# An antibody Fv against a Bacteroidales DUF3168 protein

The binder covered helical surfaces and adjoining loops on a DUF3168 domain-containing protein from Bacteroidales, where charged side chains surrounded a nonpolar patch. Nothing was measured at the bench; all structures and outcomes here were computed.

Target sequence: MINLLQYREYWEGVGRRVDSITEVLPVTIDEQMGKKIQSLPANSVNLFVFPPLAESDAKNVDNFKEVNKCVVFVMAKYDPQRRSSFDVLEQTQPIIDEVKSILLNDQRAGCPVMRVEVDSIDTAPETELYGRFAGWSIAFKVTSY

Starting Fv: VH: EVQLLESGGDLIQPGGSLRLSCAASGVTFSDIFMSWVRQAPGKGLEWVSIIYATGTIRYADSVKGRFTISRDNSKNTLYLQMHSLRAEDTAVYYCARGLFAYNMDVWGKGTTVTVSS VL: DIVMTQSPSFLSASVGDRVTITCRASQGVGFFLAWYQQKPGKAPKLLIQAAYKLLSGVPSRFSGSGSGTEFTLTISSLQPEDFATYYCQQGNHRHITFGQGTKVEIK

This is the structural model for those sequences.
Amino acid sequence: MINLLQYREYWEGVGRRVDSITEVLPVTIDEQMGKKIQSLPANSVNLFVFPPLAESDAKNVDNFKEVNKCVVFVMAKYDPQRRSSFDVLEQTQPIIDEVKSILLNDQRAGCPVMRVEVDSIDTAPETELYGRFAGWSIAFKVTSY
Amino acid sequence: EVQLLESGGDLIQPGGSLRLSCAASGVTFSDIFMSWVRQAPGKGLEWVSIIYATGTIRYADSVKGRFTISRDNSKNTLYLQMHSLRAEDTAVYYCARGLFAYNMDVWGKGTTVTVSS
Amino acid sequence: DIVMTQSPSFLSASVGDRVTITCRASQGVGFFLAWYQQKPGKAPKLLIQAAYKLLSGVPSRFSGSGSGTEFTLTISSLQPEDFATYYCQQGNHRHITFGQGTKVEIK
């Protein structure tokens, strides 16, 4: 299973390397987190970091490994009376492209936090968060031993 | 086998201008982050500038406003345009590939810039 | 900028000695710390990234540890080829910064 502290520190570092990102938040699905997200500053661009889900790939002791299903979100807070969610997708697309470029570049040296399965990377638009956030997600798989 | 080769170092007077080049081979150049790092004679390493694969640029405060980093992906070449050169800019200039957290795993041999009257 | 301060600046040692070099950051850098070796007239060589991970081809006598603001590079049994200058480097913040270097000399 991926070390969660190192995983969080990795994404905090990514946020510092992308000028457009104003907040990096570790996110869990609970009522307190929902209130915190909705209170984010106006016009903020946020990197949401979810805990990985680890599944066993085999139960052979000689070949034990886990597949970690990972997702991060770049979500901009916006005023839906002034902008469409599509306009916000256009604004945030260069931001998610830079995040992805950093992720891929970090993999070239055998990133010490995680080894990303590059063919598992999916980028998707996200428009259905509290009616005031839109942006992009990156989903990917990491094998751990 | 990624290889980097700097050129363009010279003896120049204070206030002068100079352009350094770094030719890359053995890599998809458009995908990599590139840095310039310098080392004054008998001194330590000093980071100068980085350019991301996306074109994002950062400079050390000591060179900001005087130096311009750029890349030409069609020529697999990194550049450093230097203006208003000072004696303290005298150094060996290295280009390097930046990886995880800007760790530099491949370095050129360096090119020497000497600024003196 | 984050100031990286190495201790000691100079170190005199014999072959076979255990050598420890420390690096202190003025602000937390997490685990985003690298160690380089540089021999006279040569470009630096990356030894360790992420505070502890040896690059391929680096001898196992080298090790790194630490996080946050305090880091160490250890050479468990110094060899003749290890006499060099060592630099720490952080890349967790807006600007990349190096330590001032530690020169390891033969006693």

Numbering is sequential along each chain. Binder residues are marked HC (heavy chain) or LC (light chain), and unmarked residues belong to the target. At each step, a script made two swaps in the parent, the best design so far, so neither swap could be judged alone.

## Around Arg17 and Pro112

Step 1 combined HC Tyr52Arg and HC Tyr102Asp. The first tyrosine, in CDR-H2, had hydrogen-bonded to the Arg17 backbone and rested against Glu98; the second, in CDR-H3, had leaned on Arg17. Predicted affinity increased, and the variant became the parent. HC Arg52 kept the backbone bond and formed a salt bridge with Glu98, while HC Asp102 formed one with Arg17. Charge pairing probably outweighed the repulsion between HC Arg52 and Arg17.

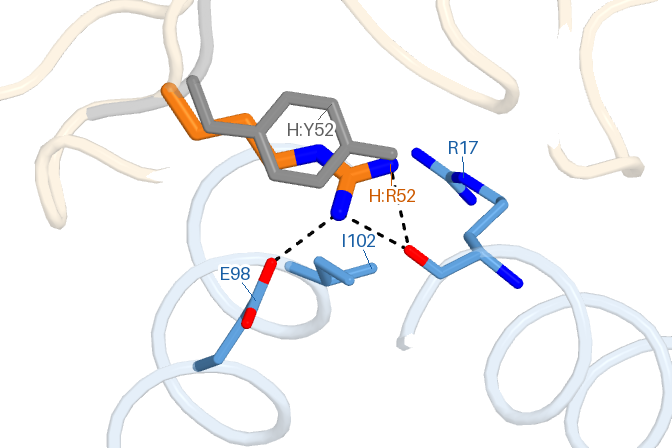
HC Tyr52Arg near Arg17, Glu98 and Ile102, with the old side chain gray, the new one orange and target residues blue. In every panel, a dashed line is a polar contact in that particular model; a bond that most other predictions lack is treated as absent in the text.

Step 2 tried LC Ala50Met, in CDR-L2 against Pro112, and LC Arg94Phe, at a CDR-L3 salt bridge with Asp19. The binding outlook was likely negative, so the parent stayed. Methionine additionally reached Gln6 and Val113, but phenylalanine merely lay against Asp19. Lost charge pairing or crowding near Pro112 may have offset the added contact.

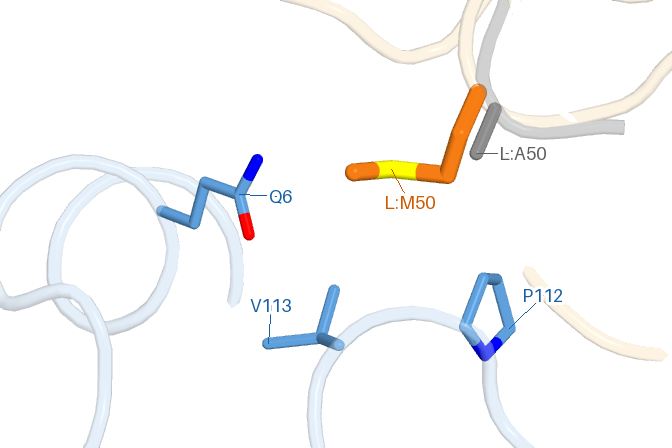
LC Ala50Met beside Gln6, Pro112 and Val113.

## CDR-H3 and the surrounding loops

Step 3 made HC Asp31Glu and HC Phe100Tyr. The CDR-H1 aspartate had held Arg108 by a salt bridge and a backbone hydrogen bond; the phenylalanine had nestled among Tyr10, Asp106, Cys111, Pro112 and Val113. The swaps were expected to weaken the complex and were dropped. Glutamate kept only the salt bridge, and tyrosine lost Val113. A hydroxyl may have fitted poorly in this largely nonpolar pocket.

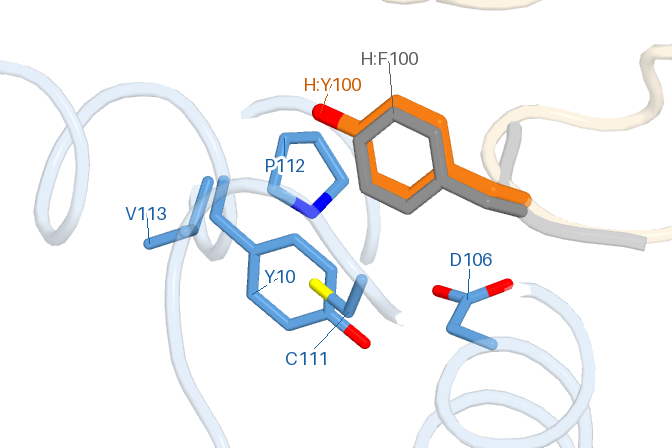
HC Phe100Tyr among Tyr10, Asp106, Cys111, Pro112 and Val113.

Step 4 paired HC Ile32Val, which altered a residue grazing Asn105, with HC Leu99Pro, which altered one resting on Arg108. According to the prediction, this variant bound far worse than the parent. No reliable pose emerged, leaving no contacts to explain the loss. Proline restricts the backbone and lacks an amide hydrogen, so it may have distorted CDR-H3.

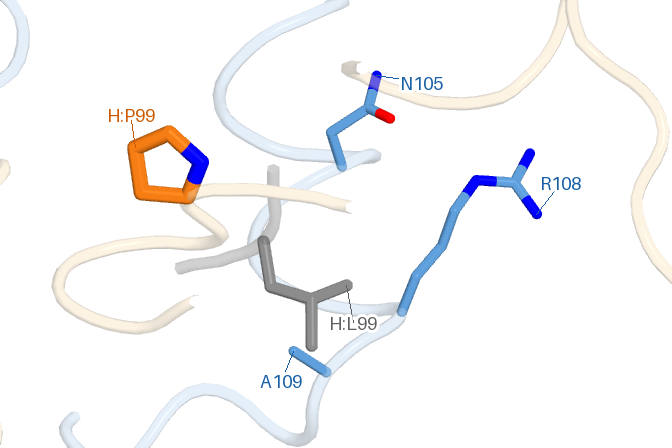
HC Leu99Pro near Asn105, Arg108 and Ala109.

Step 5 introduced LC Phe32Asp and LC Gly91Asp. The CDR-L1 ring had covered Glu9, Tyr10 and Val113, while the glycine had brushed Arg17. The modelled interface was far poorer than the parent's, and the binder could not be placed with confidence. Replacing an aromatic ring with negative charge beside Glu9 was one plausible cause.

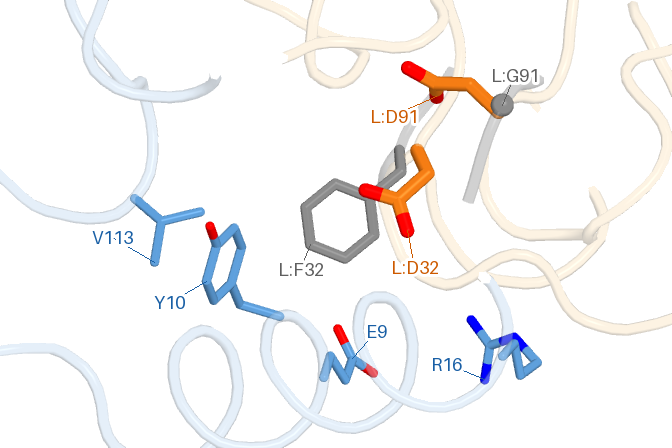
LC Phe32Asp and LC Gly91Asp laid onto the parent's pose, with Glu9, Tyr10, Arg16 and Val113.

Step 6 placed HC Phe100His in the Tyr10 and Pro112 pocket and LC Arg94Tyr at the Asp19 salt bridge. With these introduced, predicted affinity fell sharply, and the pose was uncertain. The smaller, more polar histidine may have filled the pocket badly, while tyrosine could not match the aspartate's charge.

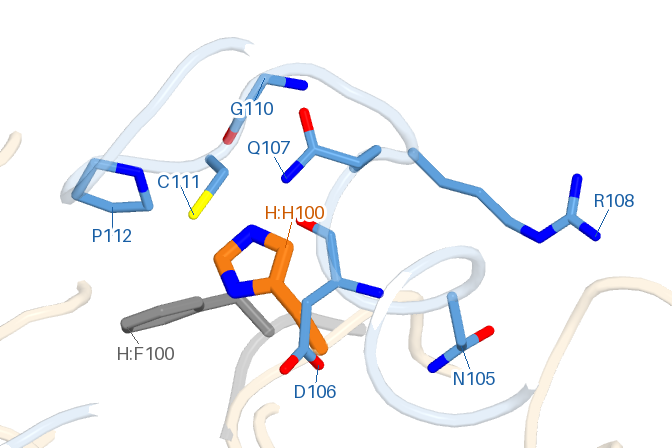
HC Phe100His laid onto the parent's pose, with Asn105, Asp106, Arg108 and Gly110 to Pro112 among the residues drawn.

Step 7 combined HC Thr54Ile, where threonine had touched Glu98, with HC Leu99Gly, where leucine had touched Arg108. The variant's computed affinity increased, making it the new parent. Isoleucine settled against Asp97 and Ser101. The HC Gly99 backbone hydrogen-bonded to Asn105, and that of HC Gly98 to Arg108, although HC Asp31 let go of Arg108. Removing the leucine side chain may have let the loop lie closer to the helix.

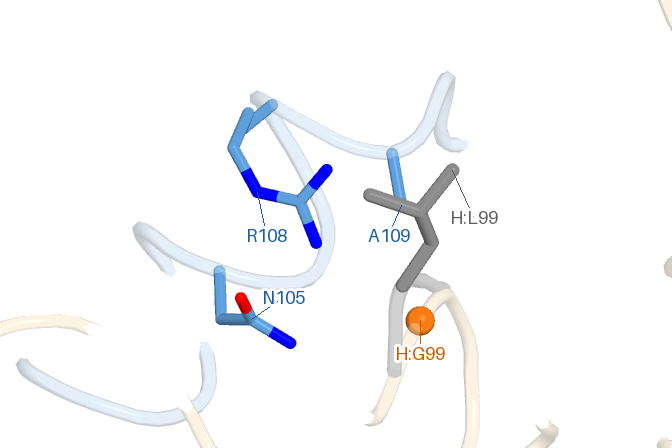
HC Leu99Gly beside Asn105, Arg108 and Ala109.

Step 8 tried HC Gly99Asp and HC Ala101Leu, at residues whose backbones had bonded to Asn105 and Asp106, respectively. The binding outlook was likely strongly negative, and the parent was kept. No dependable pose was found, but larger side chains could have obstructed the backbone's approach, and the new aspartate could have been repelled by Asp106.

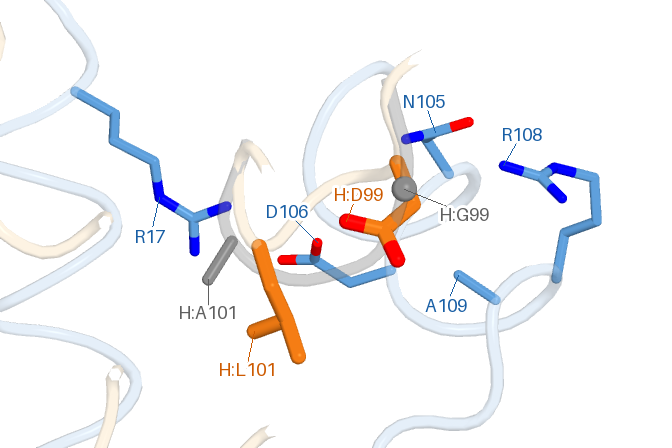
HC Gly99Asp and HC Ala101Leu laid onto the parent's pose, with Arg17, Asn105, Asp106, Arg108 and Ala109.

## The light chain on the N-terminal helix

Step 9 made LC Tyr52Leu and LC Asn92Gln. The tyrosine had skimmed Gln6 and Pro112, and the asparagine's backbone had bonded to Arg16. The swaps were expected to leave binding about unchanged and were not adopted. Leucine made no lasting contact, while glutamine kept the backbone bond, touched Gly13 and hydrogen-bonded to Arg17. Small gains and losses may have cancelled.

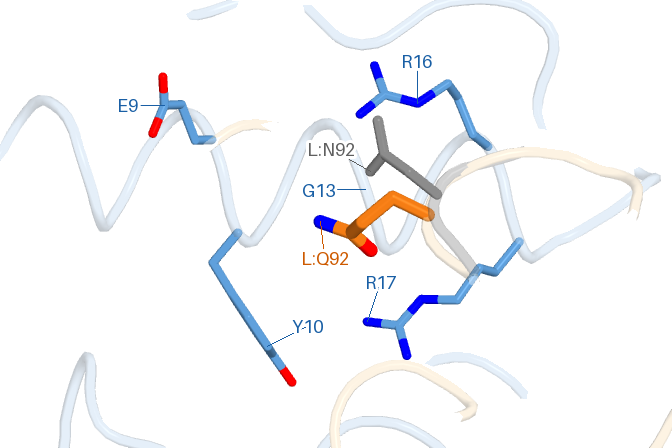
LC Asn92Gln near Glu9, Tyr10, Gly13, Arg16 and Arg17.

Step 10 paired LC Phe31Val, at a ring spanning Gln6, Glu9 and Val113, with LC Asn92Lys, at the Arg16 backbone bond. The prediction had this variant binding worse than the parent, which remained. Valine scarcely reached Glu9, and lysine traded the Arg16 bond for a salt bridge with Glu12. That bridge apparently could not repay the lost contacts.

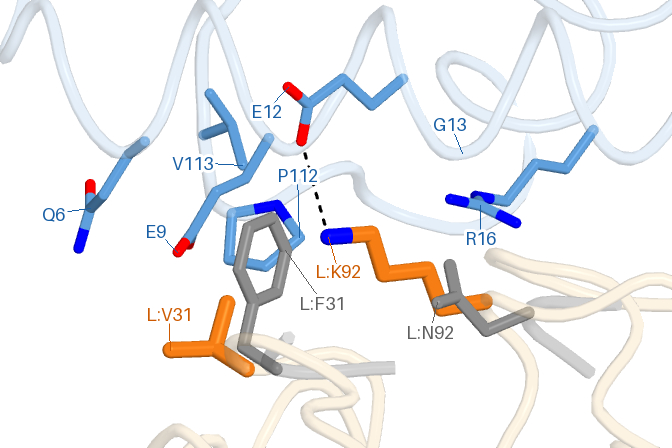
LC Phe31Val and LC Asn92Lys with Gln6, Glu9, Glu12, Gly13, Arg16, Pro112 and Val113.

## Along Asn105 and Arg108

Step 11 introduced HC Gly99Leu, restoring the original residue at the Asn105 backbone bond, and HC Asp105Glu, lengthening a salt-bridge partner of Arg108. The modelled interface was likely worse than the parent's. Leucine returned to Arg108 without bonding to Asn105, and glutamate only brushed Ala109. The HC Gly98 bond to Arg108 and the HC Arg52 bridge to Glu98 also vanished, suggesting that the binder had shifted.

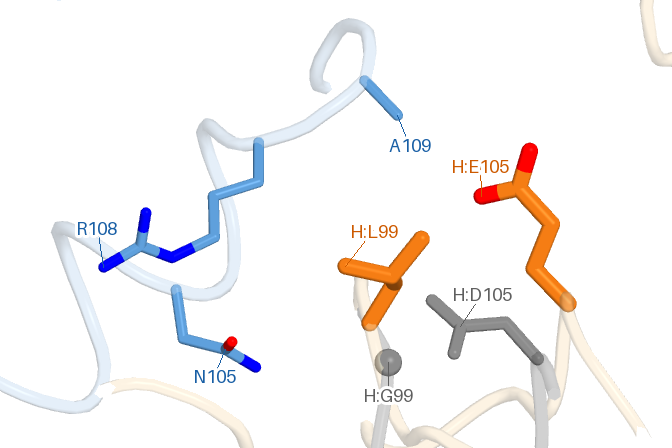
HC Gly99Leu and HC Asp105Glu near Asn105, Arg108 and Ala109.

Step 12 tried HC Phe33Leu and HC Gly98Leu. The ring had lain on Ile102 and Asn105, and the glycine's backbone had bonded to Asn105 and Arg108. With both introduced, predicted affinity held roughly steady, so the parent stayed. HC Leu33 retained only Asn105, but HC Leu98 preserved the backbone bonds, which evidently did not require glycine there. The bridge to Glu98 was lost, perhaps offset by new HC Thr56 contacts with Asp19.

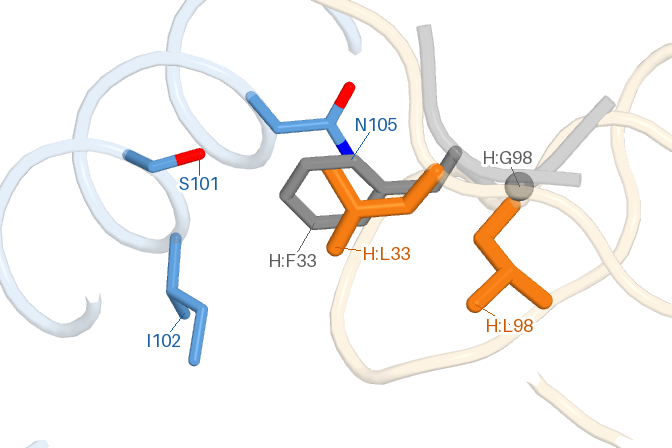
HC Phe33Leu and HC Gly98Leu beside Ser101, Ile102 and Asn105.

Step 13 combined HC Arg97Tyr, at an arginine pressed against the like-charged Arg108, with HC Gly99Glu, at the Asn105 backbone bond. Computed affinity decreased relative to the parent. Tyrosine touched Arg108 without that repulsion, but glutamate made only glancing contacts, and HC Gly98 and HC Asp105 both lost Arg108. A side chain at HC position 99 may again have displaced the loop.

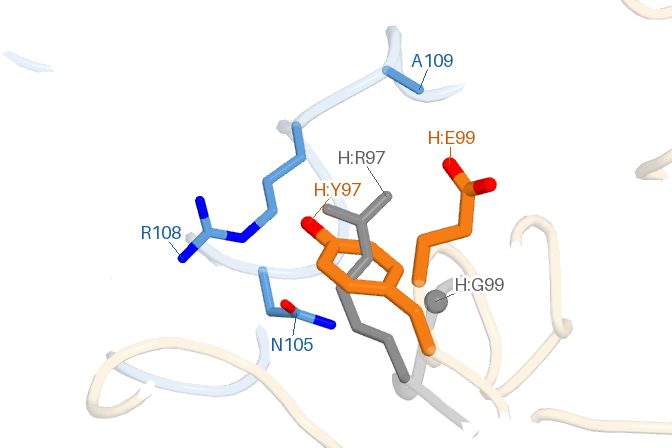
HC Arg97Tyr and HC Gly99Glu near Asn105, Arg108 and Ala109.

## The Tyr10 and Pro112 patch

Step 14 made LC Phe31Trp, enlarging the ring over Gln6, Glu9 and Val113, and LC Arg94Gln, at a residue now only grazing Arg16 and Asp19. The binding outlook was likely neutral, and neither swap was kept. Tryptophan hydrogen-bonded to Glu9 and added Tyr10 and Pro112 while leaving Gln6; glutamine stayed peripheral. The contacts did not explain why broader coverage brought no gain.

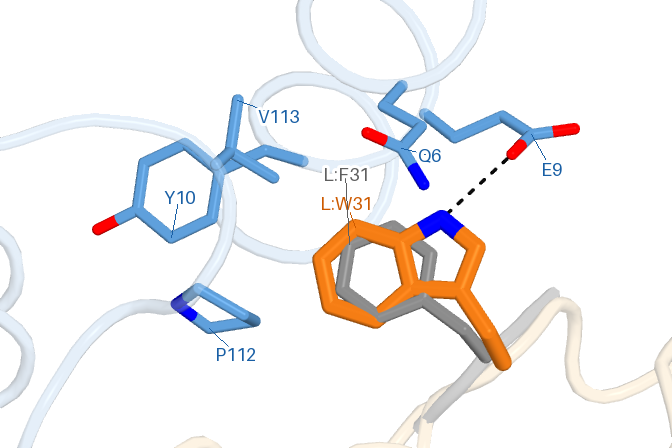
LC Phe31Trp among Gln6, Glu9, Tyr10, Pro112 and Val113.

Step 15 paired HC Phe100Leu, in the pocket of Tyr10, Asp106, Cys111 and Pro112, with HC Asp105Pro, at the Arg108 salt bridge. The swaps were expected to weaken the complex and were discarded. Leucine reached only Asp106 and Cys111, proline made no stable contact, and HC Gly98 lost its backbone bonds. An underfilled pocket and a reshaped loop could both have contributed.

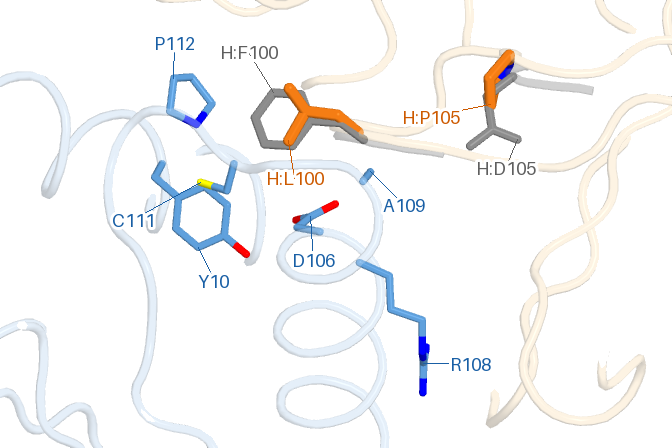
HC Phe100Leu and HC Asp105Pro with Tyr10, Asp106, Arg108, Ala109, Cys111 and Pro112.

## The whole interface

The best design came from step 7 and carried HC Tyr52Arg, HC Thr54Ile, HC Leu99Gly and HC Tyr102Asp. It had a confidently modelled interface and was predicted to bind far better than the starting Fv.

Final Fv: VH: EVQLLESGGDLIQPGGSLRLSCAASGVTFSDIFMSWVRQAPGKGLEWVSIIRAIGTIRYADSVKGRFTISRDNSKNTLYLQMHSLRAEDTAVYYCARGGFADNMDVWGKGTTVTVSS VL: DIVMTQSPSFLSASVGDRVTITCRASQGVGFFLAWYQQKPGKAPKLLIQAAYKLLSGVPSRFSGSGSGTEFTLTISSLQPEDFATYYCQQGNHRHITFGQGTKVEIK

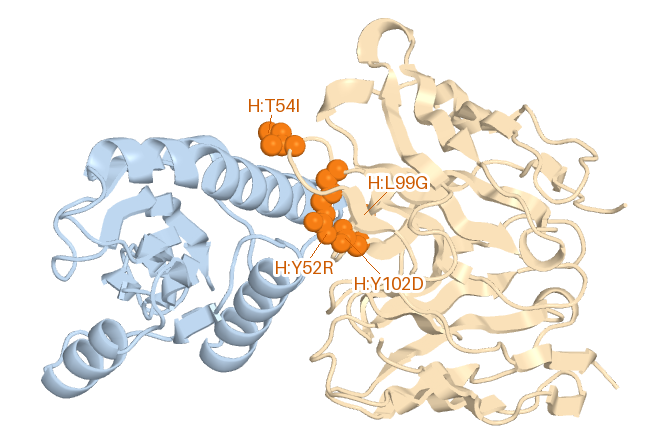
The final complex, with the target pale blue, the binder pale orange and side chains that differ from the start as orange spheres.

Within the limits of paired swaps, the predictions favored CDR-H3 backbone bonds to Asn105, Asp106 and Arg108, with glycine at HC 99, a small residue at HC 101 and aspartate at HC 105 facing Arg108. They favored phenylalanine at HC 100 in the Tyr10 and Pro112 pocket, and aromatic rings at LC 31 and LC 32 over Glu9. In CDR-H2, they favored arginine at HC 52 facing Glu98 and isoleucine at HC 54 against Asp97 and Ser101. Aspartate at HC 102 accompanied a predicted gain, although its bridge to Arg17 did not persist.

The changes to avoid, by the same predictions, were bulky, acidic or proline residues at HC 99, polar or smaller replacements for HC Phe100, negative charge beside Glu9, and aromatic residues at LC 94 opposite Asp19. Extra contacts at the rim did not reliably improve predicted binding.